# A nanobody against a putative dehydrogenase from Thermoprotei

An arginine projected from one helix of the target, a putative dehydrogenase from Thermoprotei, beside a patch of isoleucine and methionine side chains. The starting nanobody covered this patch with its CDR loops and part of its framework.

Target sequence: MRIAVVGSRGFGTVHLAAMSRLRDEGLDIEYYTYSSSEQEARSLAERFGAAGYFTSYDEVLSSRVDAVDLVVSHDAHAIMAIRAFSAGKHVILEKPMTRTLEEAQAIVEAAERSASGS

Starting nanobody: QVQLQESGGGLVQPGGSLRLSCAASGSTSGIEAMGWYRQAPGKQRELVAAILSSGRTYYADSVKGRFTISRDNAKNTVYLQMNSLKPEDTAVYYCTAHDSRDERLYWGQGTQVTVSS

Predicted structure:
Amino acid sequence: MRIAVVGSRGFGTVHLAAMSRLRDEGLDIEYYTYSSSEQEARSLAERFGAAGYFTSYDEVLSSRVDAVDLVVSHDAHAIMAIRAFSAGKHVILEKPMTRTLEEAQAIVEAAERSASGS
Amino acid sequence: QVQLQESGGGLVQPGGSLRLSCAASGSTSGIEAMGWYRQAPGKQRELVAAILSSGRTYYADSVKGRFTISRDNAKNTVYLQMNSLKPEDTAVYYCTAHDSRDERLYWGQGTQVTVSS
Repeated sequence: MRIAVVGSRGFGTVHLAAMSRLRDEGLDIEYYTYSSSEQEARSLAERFGAAGYFTSYDEVLSSRVDAVDLVVSHDAHAIMAIRAFSAGKHVILEKPMTRTLEEAQAIVEAAERSASGS
Repeated sequence: QVQLQESGGGLVQPGGSLRLSCAASGSTSGIEAMGWYRQAPGKQRELVAAILSSGRTYYADSVKGRFTISRDNAKNTVYLQMNSLKPEDTAVYYCTAHDSRDERLYWGQGTQVTVSS
């Protein structure tokens, strides 16, 4: 399962830490970082052991990722989710996955089922 | 920078129609989606309709079949045709634009739509 975490400021790093922990616990996930600054995107990828990084949302949507984790403002979420669906990507819900490991696990398991069904 | 200017709001009777317009200016070449949000008093702001650069459209379930979003590329203008208006459609309507290179939505100042007898 390939996941791009979009929203690196503050909230995105909590989601990246959760992804790293789940991978360390044996979940078969490949996650990517995002920032409009290439230096920041690369730094986040190194810091959290990501498989790579992106510098634009178009780049994310044209890539081989299966899902996007939209850690963005409430107002931006709907339009960005619509763009992801139009590109054939799954969208991980913005509910505060960052607060519990159990919620993060459930999101990854749901995404893995969707990828095997597509 | 993108600037958005809405027009076309007003007072209309139930069953009536209005057409909202939103003209985009500034650095518009990177806009990948435009849309309309609305916010009724005491409610959260919600996406009503969106149009992607591909031409694909989206509508909230509450407005499907009554509202139509369209785009005039020559004028950099997006329209929302609102038919069969109901009191529940009363809200401030905001035009939005999403640039693929910028994580932010750009917002208009809003235009009031009031559906009342």

All structures and binding outcomes described here were computational estimates, and none was measured. Residues are numbered sequentially along each chain, without an antibody numbering scheme.

Initially, binder His98 lay against target Ile79, Met80 and that arginine, Arg83. Binder Tyr37, Arg45 and Trp107 surrounded target Asp75, while the CDR3 loop reached target Tyr34 and Asp58. Each mutant was built from, and compared with, the best design so far, called the reference.

## 1. D99Y

D99Y, in CDR3, was predicted to improve binding greatly. Binder Asp99 had made no stable contact, whereas Tyr99 hydrogen-bonded through its backbone to target Arg83. Binder Ser100 gained a similar bond, Arg101 paired with the backbone of target Tyr57, and Glu32 no longer sat near the like-charged target Asp58. Since the new bonds used backbone atoms, the substitution probably repositioned the loop. This mutant became the reference.

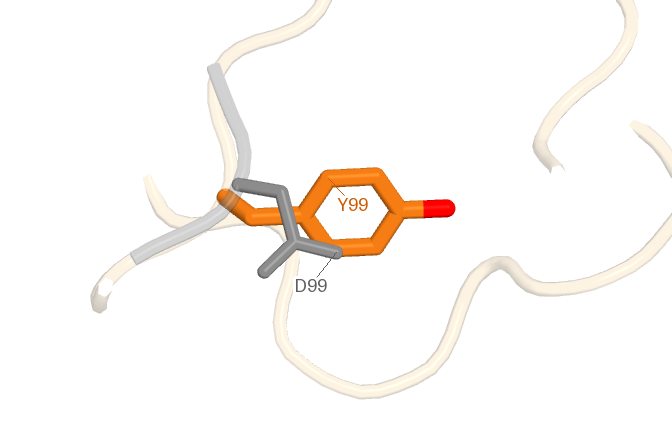
D99Y, with no target residue near enough to draw; close-ups show old side chains in gray, new ones in orange and target residues in blue. The close-ups each come from a single predicted structure, whose polar contacts are dashed; only those that persist from model to model count as bonds in the text.

## 2. S100T

S100T was expected to hurt binding. Threonine kept this CDR3 position's backbone bonds to target Asp58 and Arg83, but only rested against Asp58 where serine's hydroxyl had bonded to it. Threonine branches next to the backbone, which may have been awkward so close to the target.

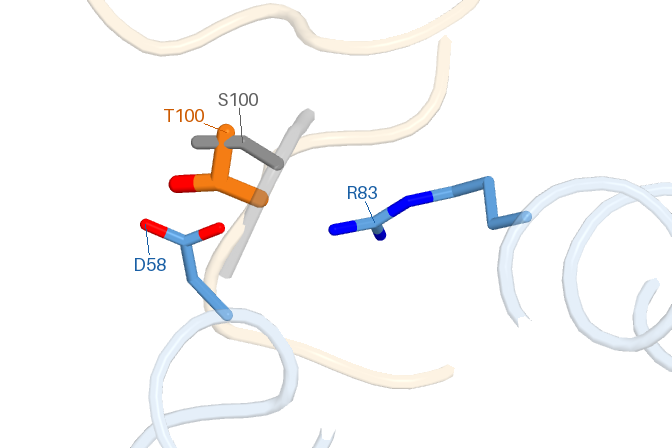
S100T with target Asp58 and Arg83.

## 3. D102K

The CDR3 charge reversal D102K was predicted to be deleterious. Both side chains merely grazed the target around Tyr34 and Met80. However, binder Ser100, Arg101 and Glu103 lost hydrogen bonds to target Arg83, Tyr57 and Tyr34, respectively, and binder Glu32 again approached target Asp58. The aspartate may have supported the shape of the loop.

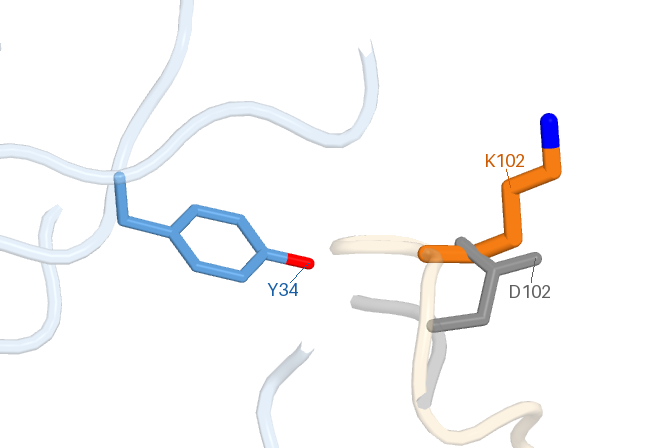
D102K with target Tyr34.

## 4. S100R and R101A

Together, S100R and R101A were predicted to be neutral. Binder Arg100 formed a salt bridge with target Asp58. Ala101 gave up the arginine's contacts with target Thr55 and Ser56 but preserved the backbone bonds to target Tyr34 and Tyr57. Keeping those bonds may have sufficed, or a gain may have offset a loss. The reference was unchanged.

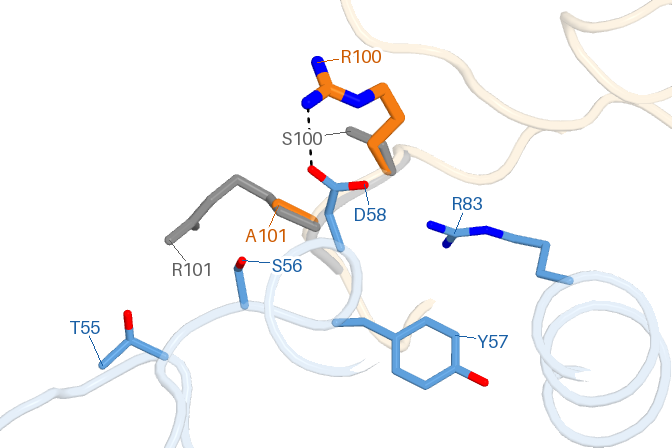
S100R and R101A with target Thr55, Ser56, Tyr57, Asp58 and Arg83.

## 5. Y99H and D102E

The pair Y99H and D102E was predicted to be highly damaging. In the reference, binder Tyr99 had bonded through its backbone to target Arg83, and Asp102 had only brushed the surface. The mutant could not be placed reliably on the target, so there were no new contacts to interpret, and neither CDR3 substitution could be singled out.

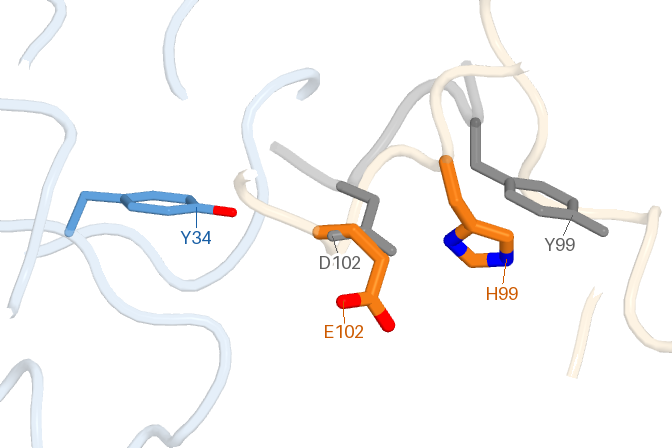
Y99H and D102E with target Tyr34.

## 6. H98R

H98R was predicted to impair binding severely. Binder His98, in CDR3, had nestled against target Ile79, Met80 and Arg83 and hydrogen-bonded to the last. The mutant's position was too uncertain to read, but a long, positive side chain would plausibly fit poorly between hydrophobic residues and another arginine.

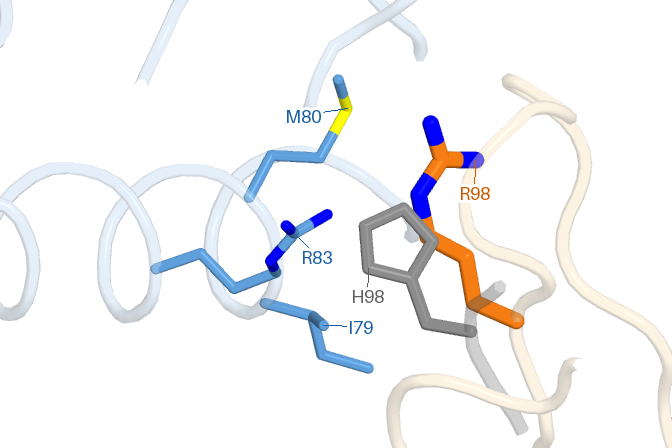
H98R with target Ile79, Met80 and Arg83.

## 7. R56S

In CDR2, R56S was predicted to be tolerated, with no real change. Binder Arg56 had hydrogen-bonded to target Ser86, while the shorter serine made no lasting contact. That bond apparently contributed little, as is common where water can replace a partner. The reference kept its arginine.

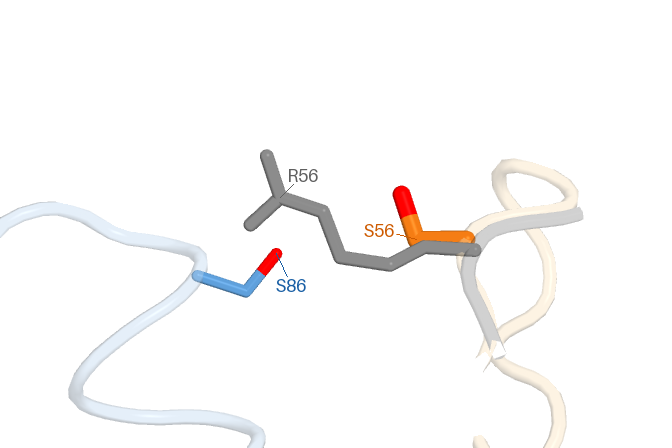
R56S with target Ser86.

## 8. R101M

Binding was expected to suffer from R101M. Methionine retained this CDR3 position's backbone bond to target Tyr34 and its packing on target Ser56, but lost the bonds to target Thr55 and Tyr57. Binder Glu32 also neared target Asp58. The neutral Ala101 double mutant had lacked the Thr55 bond too, so losing the Tyr57 backbone pairing was the likelier cause.

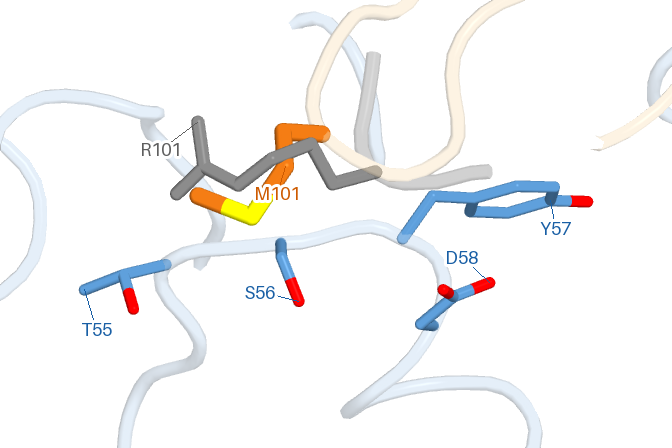
R101M with target Thr55, Ser56, Tyr57 and Asp58.

## 9. A33W and L52W

A33W in CDR1 and L52W in CDR2 were jointly predicted to be strongly deleterious. Binder Ala33 had touched target Ile79, and Leu52 had touched target Ile82. No dependable arrangement of the complex emerged for the mutant. Two bulky rings probably exceeded the room beside this helix, although either one could have been responsible.

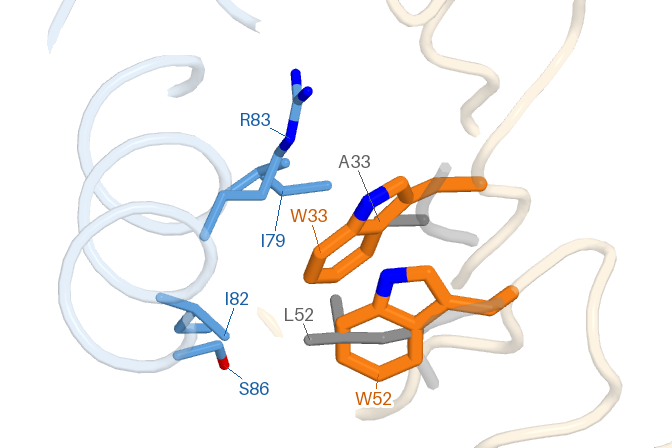
A33W and L52W with target Ile79, Ile82, Arg83 and Ser86.

## 10. E103Q

E103Q was predicted to impair binding. Binder Gln103 still lay against target Met80 but lacked the glutamate's hydrogen bond to target Tyr34. Because the two side chains are nearly the same size, the result suggested that this CDR3 position favored a carboxylate, a stronger hydrogen-bond acceptor than an amide.

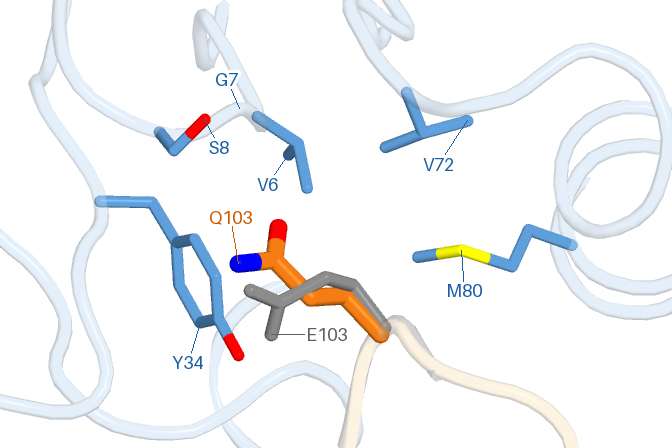
E103Q with target Val6, Gly7, Ser8, Tyr34, Val72 and Met80.

## 11. Y58H and L105T

Y58H in CDR2, combined with L105T in CDR3, was predicted to be neutral. Binder His58 stayed on target Ile82 without the tyrosine's bond to target Ser86. Leu105 had covered target Asp75, Ala76 and Ile79, whereas Thr105 only skimmed the first two. Binder His98 lost its contacts with target Met80 and Arg83, and binder Arg45 gained a backbone bond to target His74. The contacts did not explain why so many losses cost so little. Neither substitution was retained.

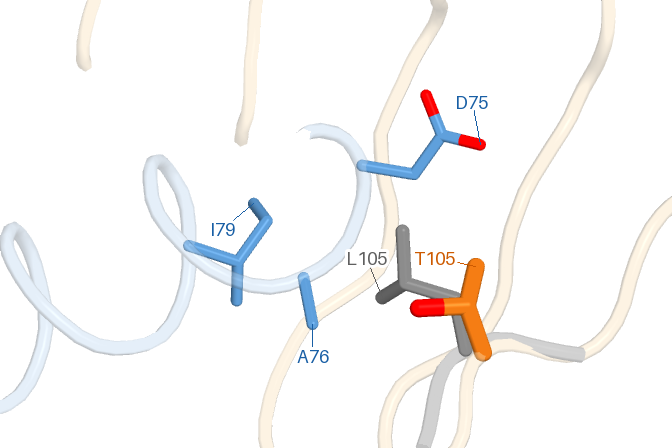
L105T with target Asp75, Ala76 and Ile79.

## 12. S100R

On its own, S100R was predicted to be tolerated without benefit, leaving the reference in place. Arginine exchanged serine's hydrogen bond to target Asp58 for a salt bridge and kept both backbone bonds. Surface salt bridges often barely repay the cost of shedding water. This result also suggested that R101A had cost little in the fourth mutant.

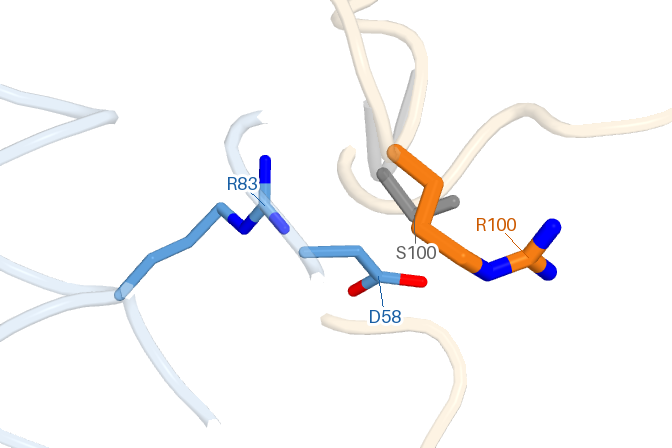
S100R with target Asp58 and Arg83.

## 13. Y58K and S100R

The prediction for Y58K with S100R was neutral. Binder Arg100 again paired with target Asp58, while Lys58 leaned on target Ile82 and lacked the tyrosine's bond to target Ser86. With S100R neutral alone, lysine appeared to be an adequate replacement, perhaps because its long hydrocarbon stem covered the isoleucine. The reference stood.

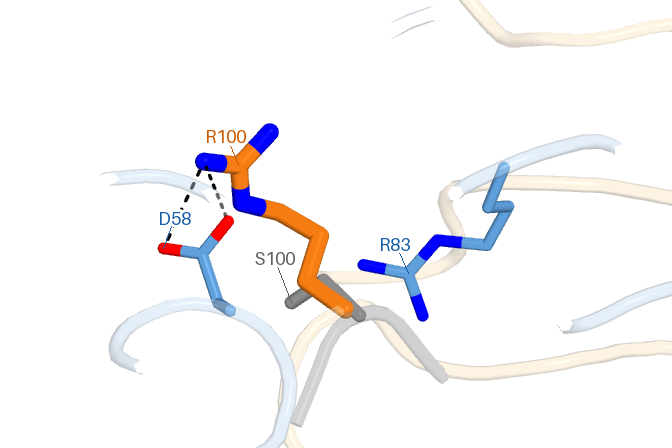
S100R, from the double mutant, with target Asp58 and Arg83.

## 14. E103D

E103D was predicted to be advantageous. Binder Asp103 packed against target Tyr34 and Met80, although glutamate's hydrogen bond to Tyr34 was gone. That bond was therefore dispensable, and the contacts did not clearly explain the gain. A shorter side chain may have seated the same negative charge more comfortably. This mutant became the reference.

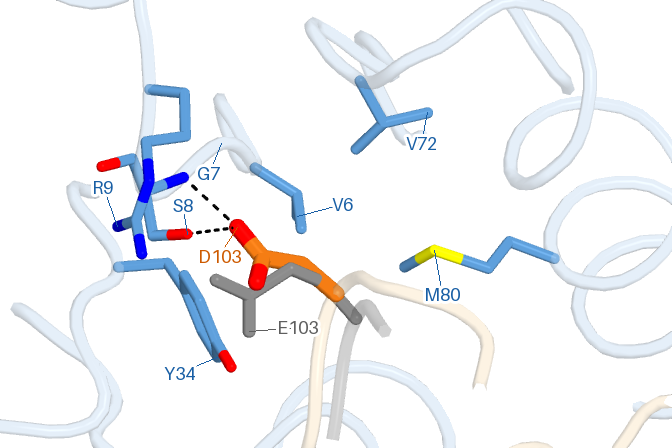
E103D with target Val6, Gly7, Ser8, Arg9, Tyr34, Val72 and Met80.

## 15. S100A and R104E

S100A and R104E together were expected to help. Binder Arg104 had scarcely reached target Ala76, but Glu104 formed a salt bridge with target Arg9. Ala100 kept the backbone bonds to target Asp58 and Arg83 without needing a hydroxyl, and binder Leu52 gained contact with target Ile82. The new charge pair was a plausible explanation, but neither CDR3 substitution was tested alone. Both entered the reference.

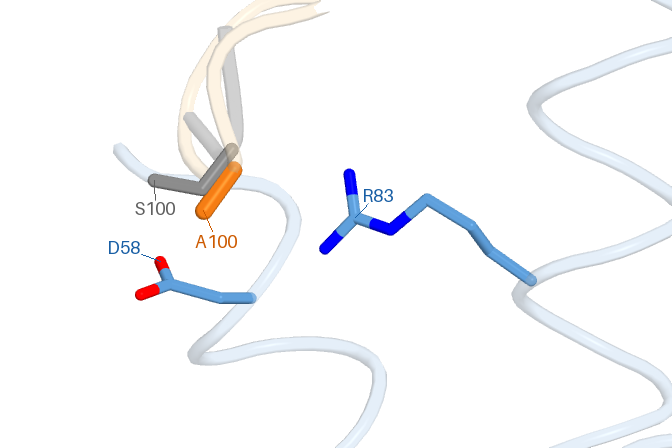
S100A with target Asp58 and Arg83.

## 16. D102T

D102T was predicted to be very damaging. Like the aspartate, binder Thr102 made only glancing contacts around target Tyr34, Tyr57 and Met80. Binder Tyr99 regained a backbone bond to target Arg83, but Arg101 lost its bond to target Thr55, and Asp103 lost one to the backbone of target Ser8. As with D102K, the neighbors suffered, again suggesting that Asp102 organized the loop.

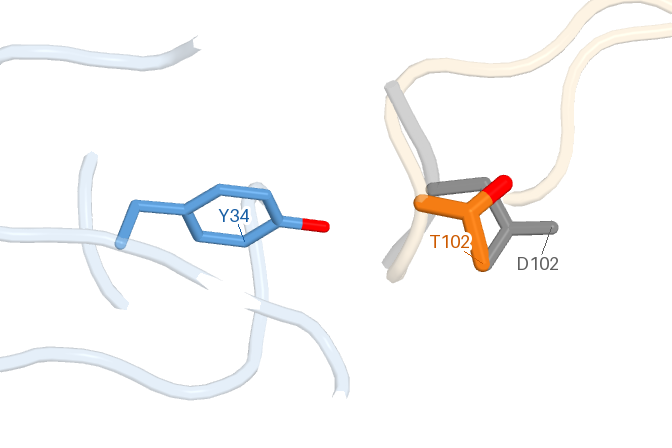
D102T with target Tyr34.

## 17. D103L

Predicted binding was greatly impaired by D103L. In the reference, binder Asp103 hydrogen-bonded to both the side chain and backbone of target Ser8. Leucine touched more residues, namely target Val6, Tyr34, Tyr57, Val72 and Met80, but could make neither bond. Binder Arg101 also lost its bonds to target Tyr34 and Thr55. Extra hydrophobic contact apparently could not replace the carboxylate.

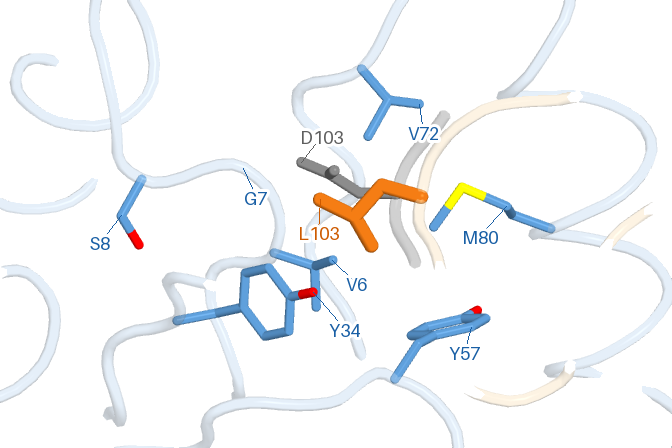
D103L with target Val6, Gly7, Ser8, Tyr34, Tyr57, Val72 and Met80.

## 18. Y99E and D102Y

Combining Y99E and D102Y was expected to hurt binding substantially. Binder Tyr99 and Asp102 had touched the target lightly, and their replacements made no consistent contact. Binder Arg101 and Asp103 lost bonds to target Thr55 and Ser8, and binder Leu105 left target Asp75. The loop probably shifted, though the effect could not be divided between the substitutions.

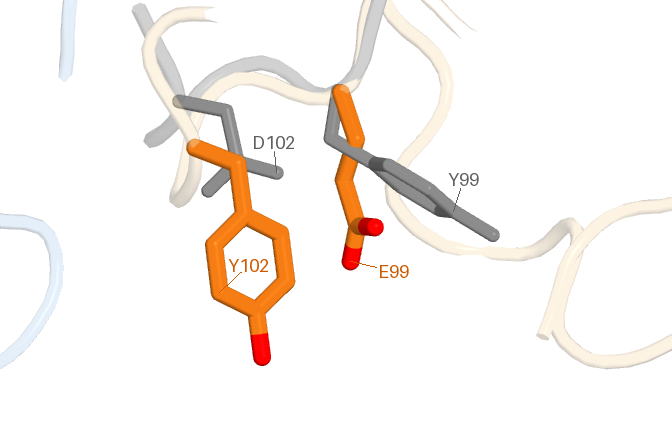
Y99E and D102Y, with the old binder overlaid on the new pose and no target residue near enough to draw.

## 19. Y58V

Y58V was predicted to be deleterious. Valine still touched target Ile82, as the CDR2 tyrosine had, but binder Leu47 in the framework lost contact with target Ala78. Histidine and lysine had been tolerated here in double mutants, so valine's short, branched shape may have supported the surrounding packing less well.

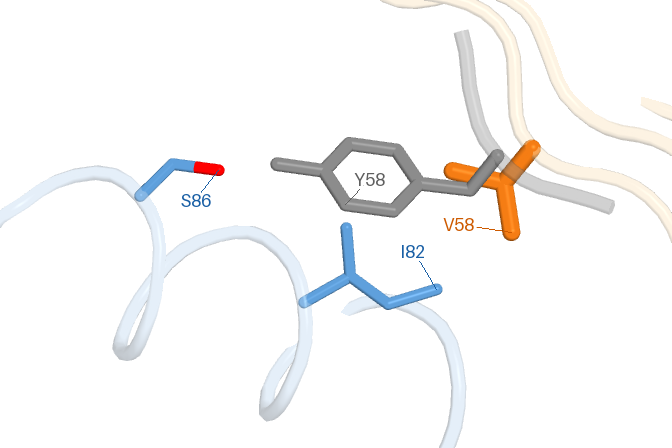
Y58V with target Ile82 and Ser86.

## The final design

The best design was mutant 15, which carried D99Y, S100A, E103D and R104E. It was predicted to bind far better than the starting nanobody, and its interface was modelled with confidence.

Final nanobody: QVQLQESGGGLVQPGGSLRLSCAASGSTSGIEAMGWYRQAPGKQRELVAAILSSGRTYYADSVKGRFTISRDNAKNTVYLQMNSLKPEDTAVYYCTAHYARDDELYWGQGTQVTVSS

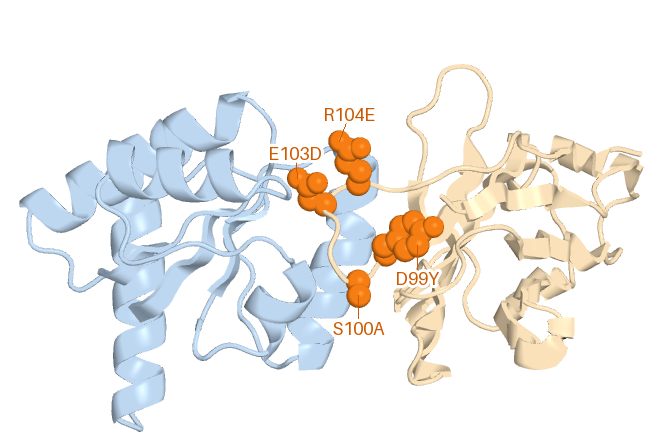
The final complex, with the target in pale blue, the binder in pale orange and side chains that differ from the start as orange spheres.

## What the predictions favored

The modelled interface rested on two regions. Along the target's helices, binder Tyr37, Arg45 and Trp107 surrounded target Asp75, while binder Leu47, Leu52, Tyr58, His98 and Leu105 covered the patch from target Ala76 to Arg83. Here the predictions favored histidine at binder position 98 and a ring or long side chain at 58. The framework positions were never varied, and the bonds to target Ser86 seemed optional.

In the second region, the backbone of binder residues 100 and 101 bonded to target Tyr34, Tyr57, Asp58 and Arg83. The predictions favored tyrosine at binder position 99, an unbranched residue at 100, arginine over methionine at 101, and aspartate at 102, although 99 and 102 hardly touched the target. They also favored a short carboxylate at binder position 103, facing target Ser8, and, on the evidence of one double mutant, glutamate at 104, facing target Arg9.

The predictions disfavored arginine at binder position 98, paired tryptophans at 33 and 52, valine at 58, threonine at 100, the uncharged residues tried at 103, and every replacement tried for Asp102. Preserving the CDR3 loop's hydrogen bonds appeared more valuable than adding bulk or hydrophobic contact.